Mutating a minibinder against a GrpB family protein

The binder covers a mixed surface on a GrpB family protein from Paenibacillaceae, where helices, strands and loops present lysines and arginines beside a patch of aliphatic and aromatic side chains. The binder has 68 residues, arranged as three helices and a short tail. All structures here are computed, and each verdict reflects a prediction about the interface, not a measured affinity.

Target sequence: MKSPYIQPWTPDWAQRYRQEEAQLSILLGADIIAIHHIGSTSVPAIGYAKPIIDLLAVVRELEAVERHDAALAEFGYEAKGENGIPGRRFYSKGGEVRSHHLHVFKEGAREIDLHLHFKHYLSAHPERACAYGELKLELMRRWPDDRKLYQEGKQPFVNELVQEAEAWAATERNNKDGGMLS

Starting binder: QPESPAQRVAARYYLALRAVQRARRRGASSSELRRLERRARRLFSELFDEVEDEDYDDDDIEAFFFPY

Folding the sequences together gives this model.
Amino acid sequence: MKSPYIQPWTPDWAQRYRQEEAQLSILLGADIIAIHHIGSTSVPAIGYAKPIIDLLAVVRELEAVERHDAALAEFGYEAKGENGIPGRRFYSKGGEVRSHHLHVFKEGAREIDLHLHFKHYLSAHPERACAYGELKLELMRRWPDDRKLYQEGKQPFVNELVQEAEAWAATERNNKDGGMLS
Amino acid sequence: QPESPAQRVAARYYLALRAVQRARRRGASSSELRRLERRARRLFSELFDEVEDEDYDDDDIEAFFFPY
């Protein structure tokens, strides 16, 4: 089992995202509505992450994306279906030297909001982002050779942050509406 | 390819997390929230039991948990 691989944040991650987004926009063409940089590499205040760029693509129809499987494969992406998240199409690039994860969701999927709220929440709350980065470092120090223990230690805090992000996003909507419910 | 046991449990875990999130948005009682959260924790434990029984790539395991 490979050891966790955590690096300090670097602006190169934002540049790698932009380069990949530009190529995926060309490749997926009119089927794509938006591409977002998500995950820990998209939030500098976290400070540490695996150097794997996570991209979230919003599309009109998932079946249309599957038409591009061969082109994505020539660009280095291996199609892995839903890979445990219903309504996702997941692609990985780089094999064992993993460089990118592409997550595709249909327009309107709840998962789009979940990821963007997480990103925006941590960007607005650097103390929480920093705590997440410090947890990753501690887990890597404690279990450098056991990815399962690393993930087990990490997931409860991530779940807590997701819940915080959702509550925060709901409060932000209410404040923008003057506190009135729609 | 047919879903593996780990992928099936991962999907159930993911849906259990969404159930917790939905219940929080509704303002569900503390008792209901604790019940839903216990179910999610049990599925999380089951997921790692399945992952240990299968030889998964570490980066694919991470993708089960939705990238954060």
């Amino acid at each position: 089992m490979k050891s966790p691989y955590i690096q300090p944040w670097t602006p190169d991650w934002a540049q790698r995202y932009r380069q990949e987004e530009a190529q995926l926009s060309i490749l997926l063409g009119a089927d794509i509505i938006a591409i977002h940089h998500i995950g820990s590499t998209s939030v500098p205040a976290i400070g540490y992450a695996k150097p794997i760029i996570d991209l979230l693509a919003v599309v009109r129809e998932l079946e249309a994306v599957e038409r591009h499987d061969a082109a994505l494969a020539e660009f280095g992406y291996e199609a892995k279906g839903e890979n445990g998240i219903p309504g996702r199409r997941f692609y990985s690039k780089g094999g064992e030297v993993r460089s990118h994860h592409l997550h595709v969701f249909k327009e309107g999927a709840r998962e789009i909001d979940l990821h963007l709220h997480f990103k925006h929440y941590l960007s607005a709350h650097p103390e929480r982002a920093c705590a997440y980065g410090e947890l990753k470092l501690e887990l890597m120090r404690r279990w450098p050779d056991d990815r399962k223990l690393y993930q087990e230690g990490k997931q409860p805090f991530v779940n807590e942050l997701v819940q915080e992000a959702e509550a925060w996003a709901a409060t932000e909507r209410n404040n923008k509406d003057g506190g009135m419910l729609s | 390819q047919p879903e593996s046991p780990a992928q099936r449990v991962a999907a159930r875990y993911y849906l259990a997390l969404r159930a917790v999130q939905r219940a929080r948005r509704r303002g569900a009682s503390s008792s209901e929230l604790r019940r839903l959260e216990r179910r999610a924790r049990r599925l999380f434990s089951e997921l790692f039991d399945e992952v240990e029984d299968e030889d998964y790539d570490d980066d694919d395991i991470e993708a089960f948990f939705f990238p954060y």

Each round mutates the template, meaning the best design so far. Mutations are always in the binder.

Round 1 makes Tyr13Ser in the first helix, where the tyrosine hydrogen-bonds to target Asn159. Predicted affinity falls. Ser13 finds no consistent partner, probably because it is too short to span the gap, and the starting design remains the template.

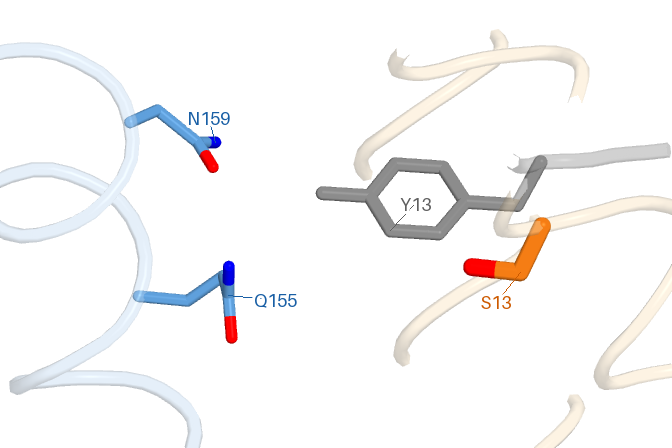
Tyr13Ser near target Gln155 and Asn159, with the old side chain gray, the new one orange and target residues blue. Only one of the repeated predictions is pictured each time, with dashes for its possible hydrogen bonds; some don't hold up in repeat predictions, and the text doesn't count them.

Round 2 makes Asp60Glu + Phe66Pro. Asp60, in the third helix, forms salt bridges with target Lys80 and Arg98, while Phe66, in the tail, lies against target Ile85, Phe105, Glu111 and His115. The variant ranks better and becomes the template. Glu60 only grazes Lys80 and Arg98, as Pro66 does Ile85 and His115, so these contacts do not explain the gain. Proline may stiffen the tail in a useful shape, and binder Asp58 and Glu62 now reach target Tyr5, but neither mutation can be credited alone.

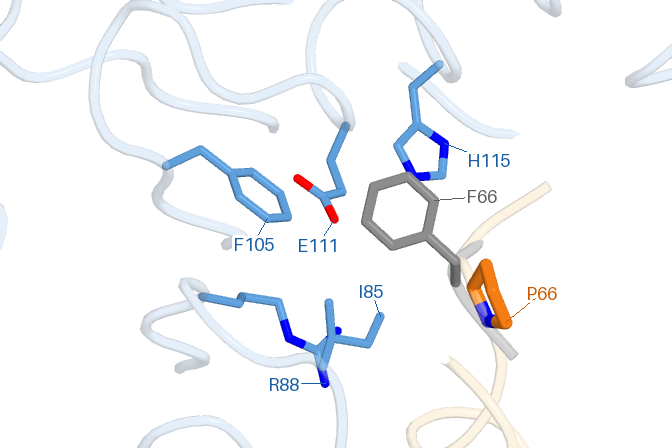
Phe66Pro among target Ile85, Arg88, Phe105, Glu111 and His115.

Round 3 tries Pro66His, replacing the proline that brushes target Ile85 and His115. Predicted binding is much weaker. Yet His66 rests against both residues and hydrogen-bonds to His115. Since proline is present in a better design than either larger ring, backbone shape may matter more here than side-chain contact.

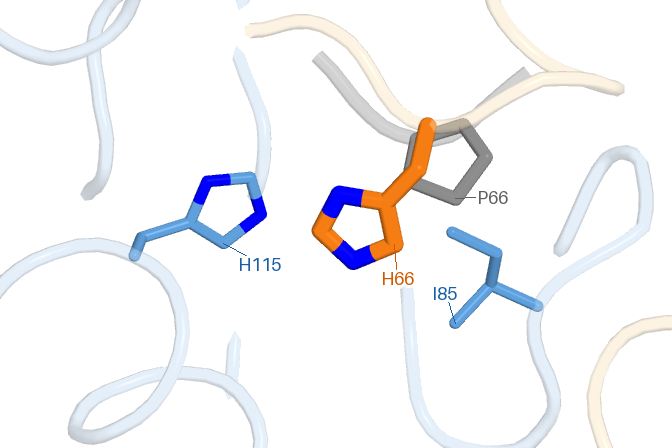
Pro66His beside target Ile85 and His115.

Round 4 combines Arg18Tyr + Asp58Glu. In the first helix, Arg18 forms a salt bridge with target Glu111 and touches Leu114 and the like-charged Arg110. In the third, Asp58 pairs with target Lys2 and Arg147 and touches Tyr5. The variant ranks far worse. Tyr18 retains only contact with Arg110, and Glu58 only contact with Arg147. Lost charge pairing is a likely cause, though either site could be responsible.

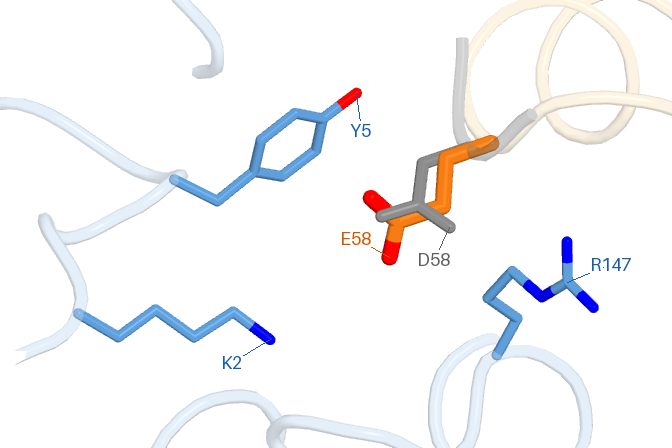
Asp58Glu with target Lys2, Tyr5 and Arg147.

Round 5 makes Phe64Asn at the end of the third helix, where the ring leans on target Asn83. By the model, this variant is far less likely to bind, and it cannot be placed reliably on the target. The large nonpolar ring may support the interface or the binder's own fold in a way that a small amide cannot.

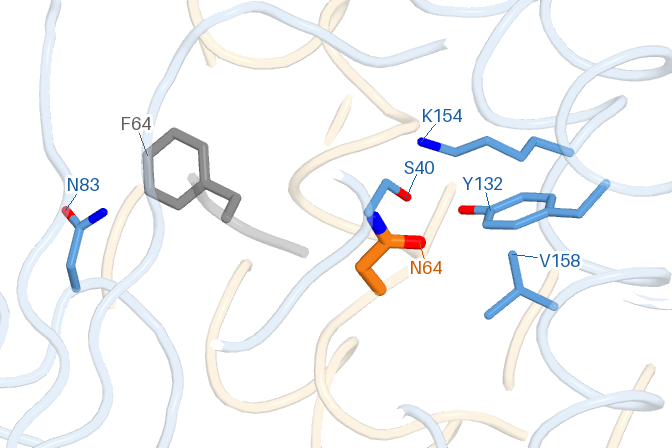
Phe64Asn, overlaid on the template's pose, with target Ser40, Asn83, Tyr132, Lys154 and Val158.

Round 6 makes Ile61Val, shortening a third-helix side chain that touches target Arg147. Predicted affinity rises, and Val61 joins Glu60 and Pro66 in the template. Valine still touches Arg147, which now also hydrogen-bonds to the backbone of binder Tyr56. The smaller side chain may let the arginine settle against the neighboring binder loop.

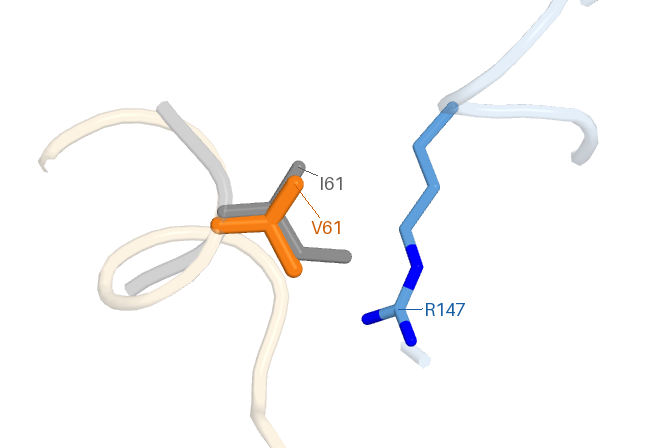
Ile61Val beside target Arg147.

Round 7 tests Ala63Gly, removing a third-helix methyl group that sits against target Phe90. The mutation is predicted to destabilize the complex severely, and no trustworthy binding arrangement emerges. Glycine gives up a nonpolar contact and tends to loosen helices, either of which could explain the loss.

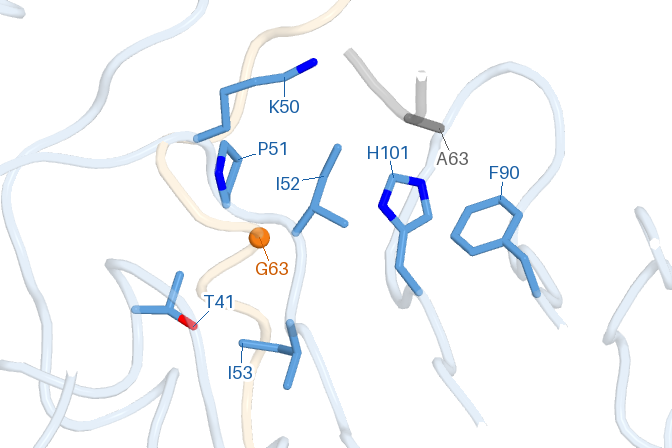
Ala63Gly, overlaid on the template's pose, with target residues including Lys50, Ile52, Phe90 and His101.

Round 8 makes Arg24Glu + Ala63Gly. Arg24, in the first helix, touches target Gln163, and Ala63 meets target Phe90. Predicted affinity falls steeply, leaving the binder's position uncertain. The glycine alone suffices for such a drop, so the result says little about Glu24 except that it offers no rescue.

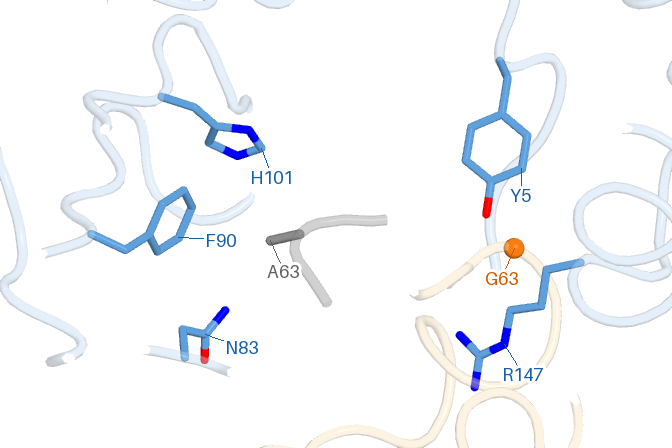
Ala63Gly, overlaid on the template's pose, with target Tyr5, Asn83, Phe90, His101 and Arg147.

Round 9 introduces Tyr56Asn + Pro67Val. Tyr56 bonds through its backbone to target Arg147, while Pro67, in the tail, nestles against target Ile38, His103 and His115. This pair ranks far worse, with no dependable structure from which to read contacts. Valine may lack the shape and rigidity that fit proline to its site, but the change at position 56 could also be responsible.

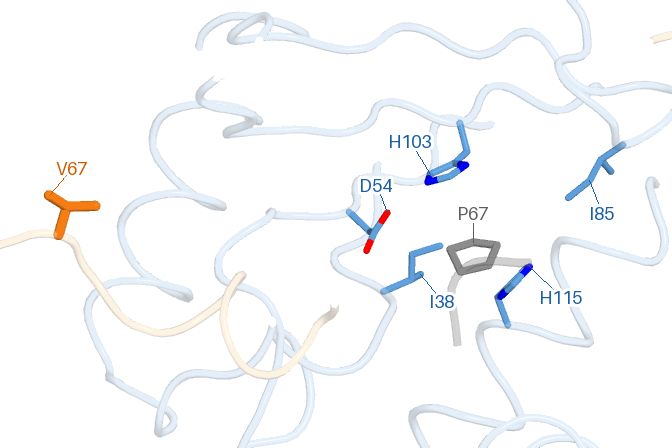
Pro67Val, overlaid on the template's pose, with target Ile38, Asp54, Ile85, His103 and His115.

Round 10 makes Gln21Met + Ala63Gly. Gln21, in the first helix, skims target Leu114 and Val162, and Ala63 lies on target Phe90. Predicted binding is far weaker, and the placement is again unresolved. Every variant carrying Gly63 has fared this way, so the effect of the methionine remains hidden.

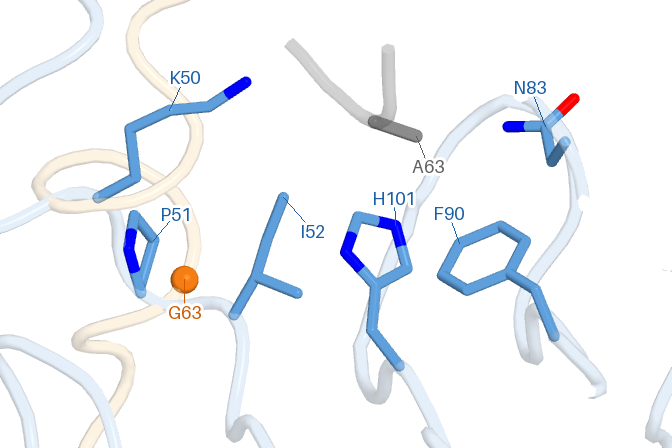
Ala63Gly, overlaid on the template's pose, with target residues including Ile52, Asn83, Phe90 and His101.

Round 11 reverses a charge with Arg22Asp, at a first-helix position that has no lasting target contact. Predicted affinity is essentially unchanged, and the template keeps Arg22. Asp22 does form a salt bridge with target Arg110, but such a pair may gain little over leaving both charges in water.

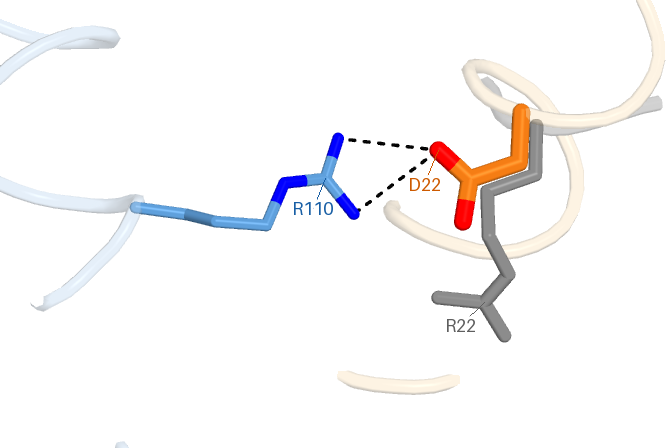
Arg22Asp near target Arg110.

Round 12 makes Glu52Pro + Asp58Glu. Glu52, in the second helix, pairs with target Arg147. Asp58 shares that arginine, touches target Met1 and Tyr5, and hydrogen-bonds to the backbone of target Lys2. The variant ranks worse. Pro52 only brushes target Lys148, while Glu58 forms salt bridges with target Lys50 and Arg147 but leaves the target's amino terminus. That departure, also seen in round 4, may be costly, as may losing the Glu52 salt bridge or putting proline in a helix.

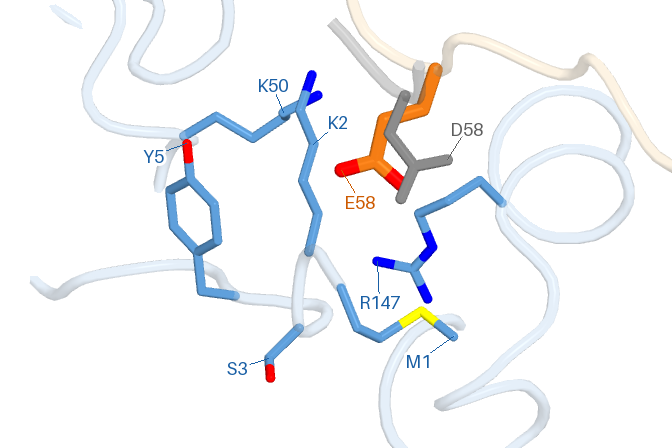
Asp58Glu with target Met1, Lys2, Ser3, Tyr5, Lys50 and Arg147.

Round 13 tries Val61Ile + Tyr68Phe. Val61 touches target Arg147, and the terminal Tyr68 lies among target His115, Phe118, Val158 and Val162, its backbone bonded to target Tyr132. Predicted binding is weaker. Phe68 preserves those contacts and adds target Leu114, whereas Ile61 loses Arg147 and the backbone bond from binder Tyr56 disappears. Undoing round 6 could account for the result, so the value of the tyrosine hydroxyl remains uncertain.

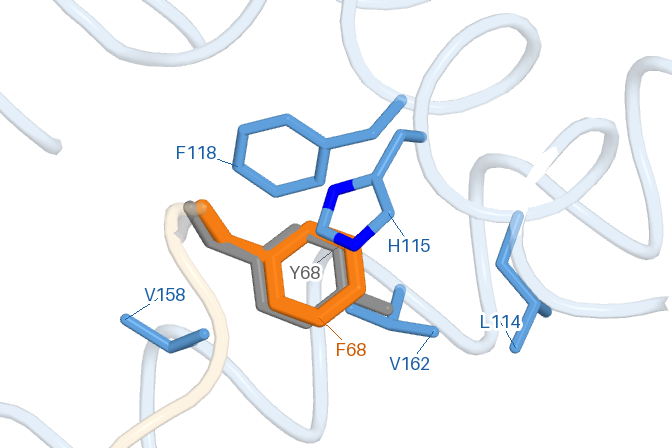
Tyr68Phe among target Leu114, His115, Phe118, Val158 and Val162.

Round 14 makes Arg24Glu alone, at the position touching target Gln163. The variant ranks about level with the template and is not carried forward. Glu24 keeps the contact and adds a hydrogen bond to Gln163, while binder Arg18 loses its salt bridge to target Glu111. Either charge seems acceptable here, which supports Gly63 as the cause of the drop in round 8.

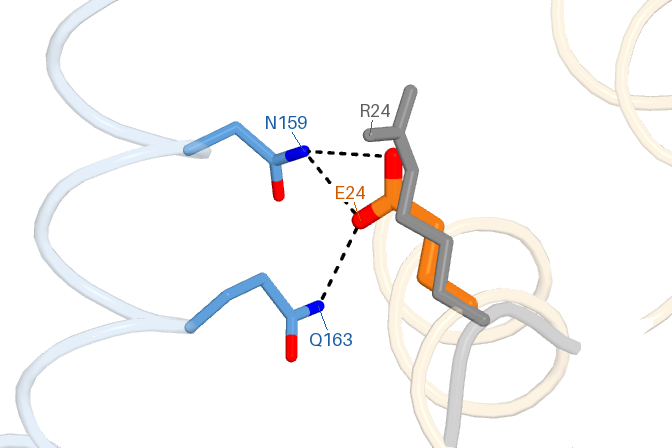
Arg24Glu near target Asn159 and Gln163.

Round 15 makes Tyr14Met in the first helix. The tyrosine covers target Ile85, Pro86 and Glu111 and hydrogen-bonds to the glutamate. Predicted affinity falls sharply. Met14 holds only Pro86, the binder shifts, and binder Ala11 loses its own contact with Pro86. A broad ring with a polar tip probably helps fix this helix in place.

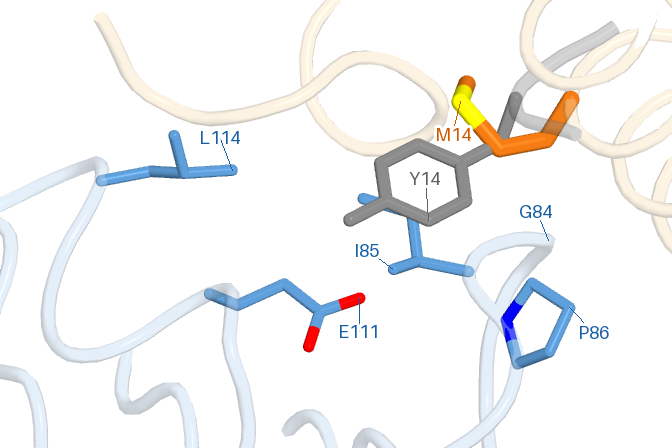
Tyr14Met with target Gly84, Ile85, Pro86, Glu111 and Leu114.

The best design overall is the template from round 6, carrying Asp60Glu + Ile61Val + Phe66Pro. It ranks far better than the start, and its interface is predicted with confidence.

Final binder: QPESPAQRVAARYYLALRAVQRARRRGASSSELRRLERRARRLFSELFDEVEDEDYDDDEVEAFFPPY

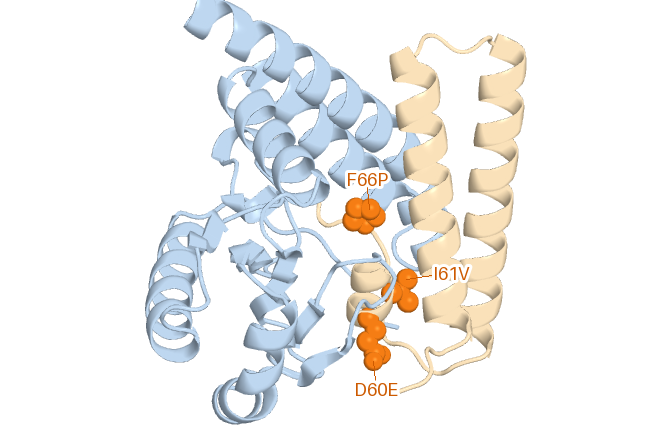
The final complex, with the target pale blue, the binder pale orange and side chains that differ from the start as orange spheres.

The predictions favor a binder that meets this target's basic residues with an acidic helix. Binder Asp58, Asp59, Glu60 and Glu62 pair with target Arg147, Lys50, Lys80 and Lys154, respectively. On the same helix, single mutations support a compact valine at 61, alanine at 63 against target Phe90, and phenylalanine at 64. The favored tail has prolines at 66 and 67, followed by an aromatic ring in the nonpolar patch around target Phe118. On the first helix, Tyr14 appears to anchor the binder across target Ile85, Pro86 and Glu111, and tyrosine is preferred to serine at 13. Binder Phe44 and Phe48 cover target Lys148 and Gln151, although their importance is untested.

The predictions disfavor methionine at binder position 14, glycine at 63, asparagine at 64 and histidine at 66. Glutamate at 58 and valine at 67 are suspect, but appear only alongside other mutations. Positions 22 and 24 tolerate charge reversal, yet their new polar bonds bring no predicted gain, so preserving the close fit of the third helix, the tail and Tyr14 comes first.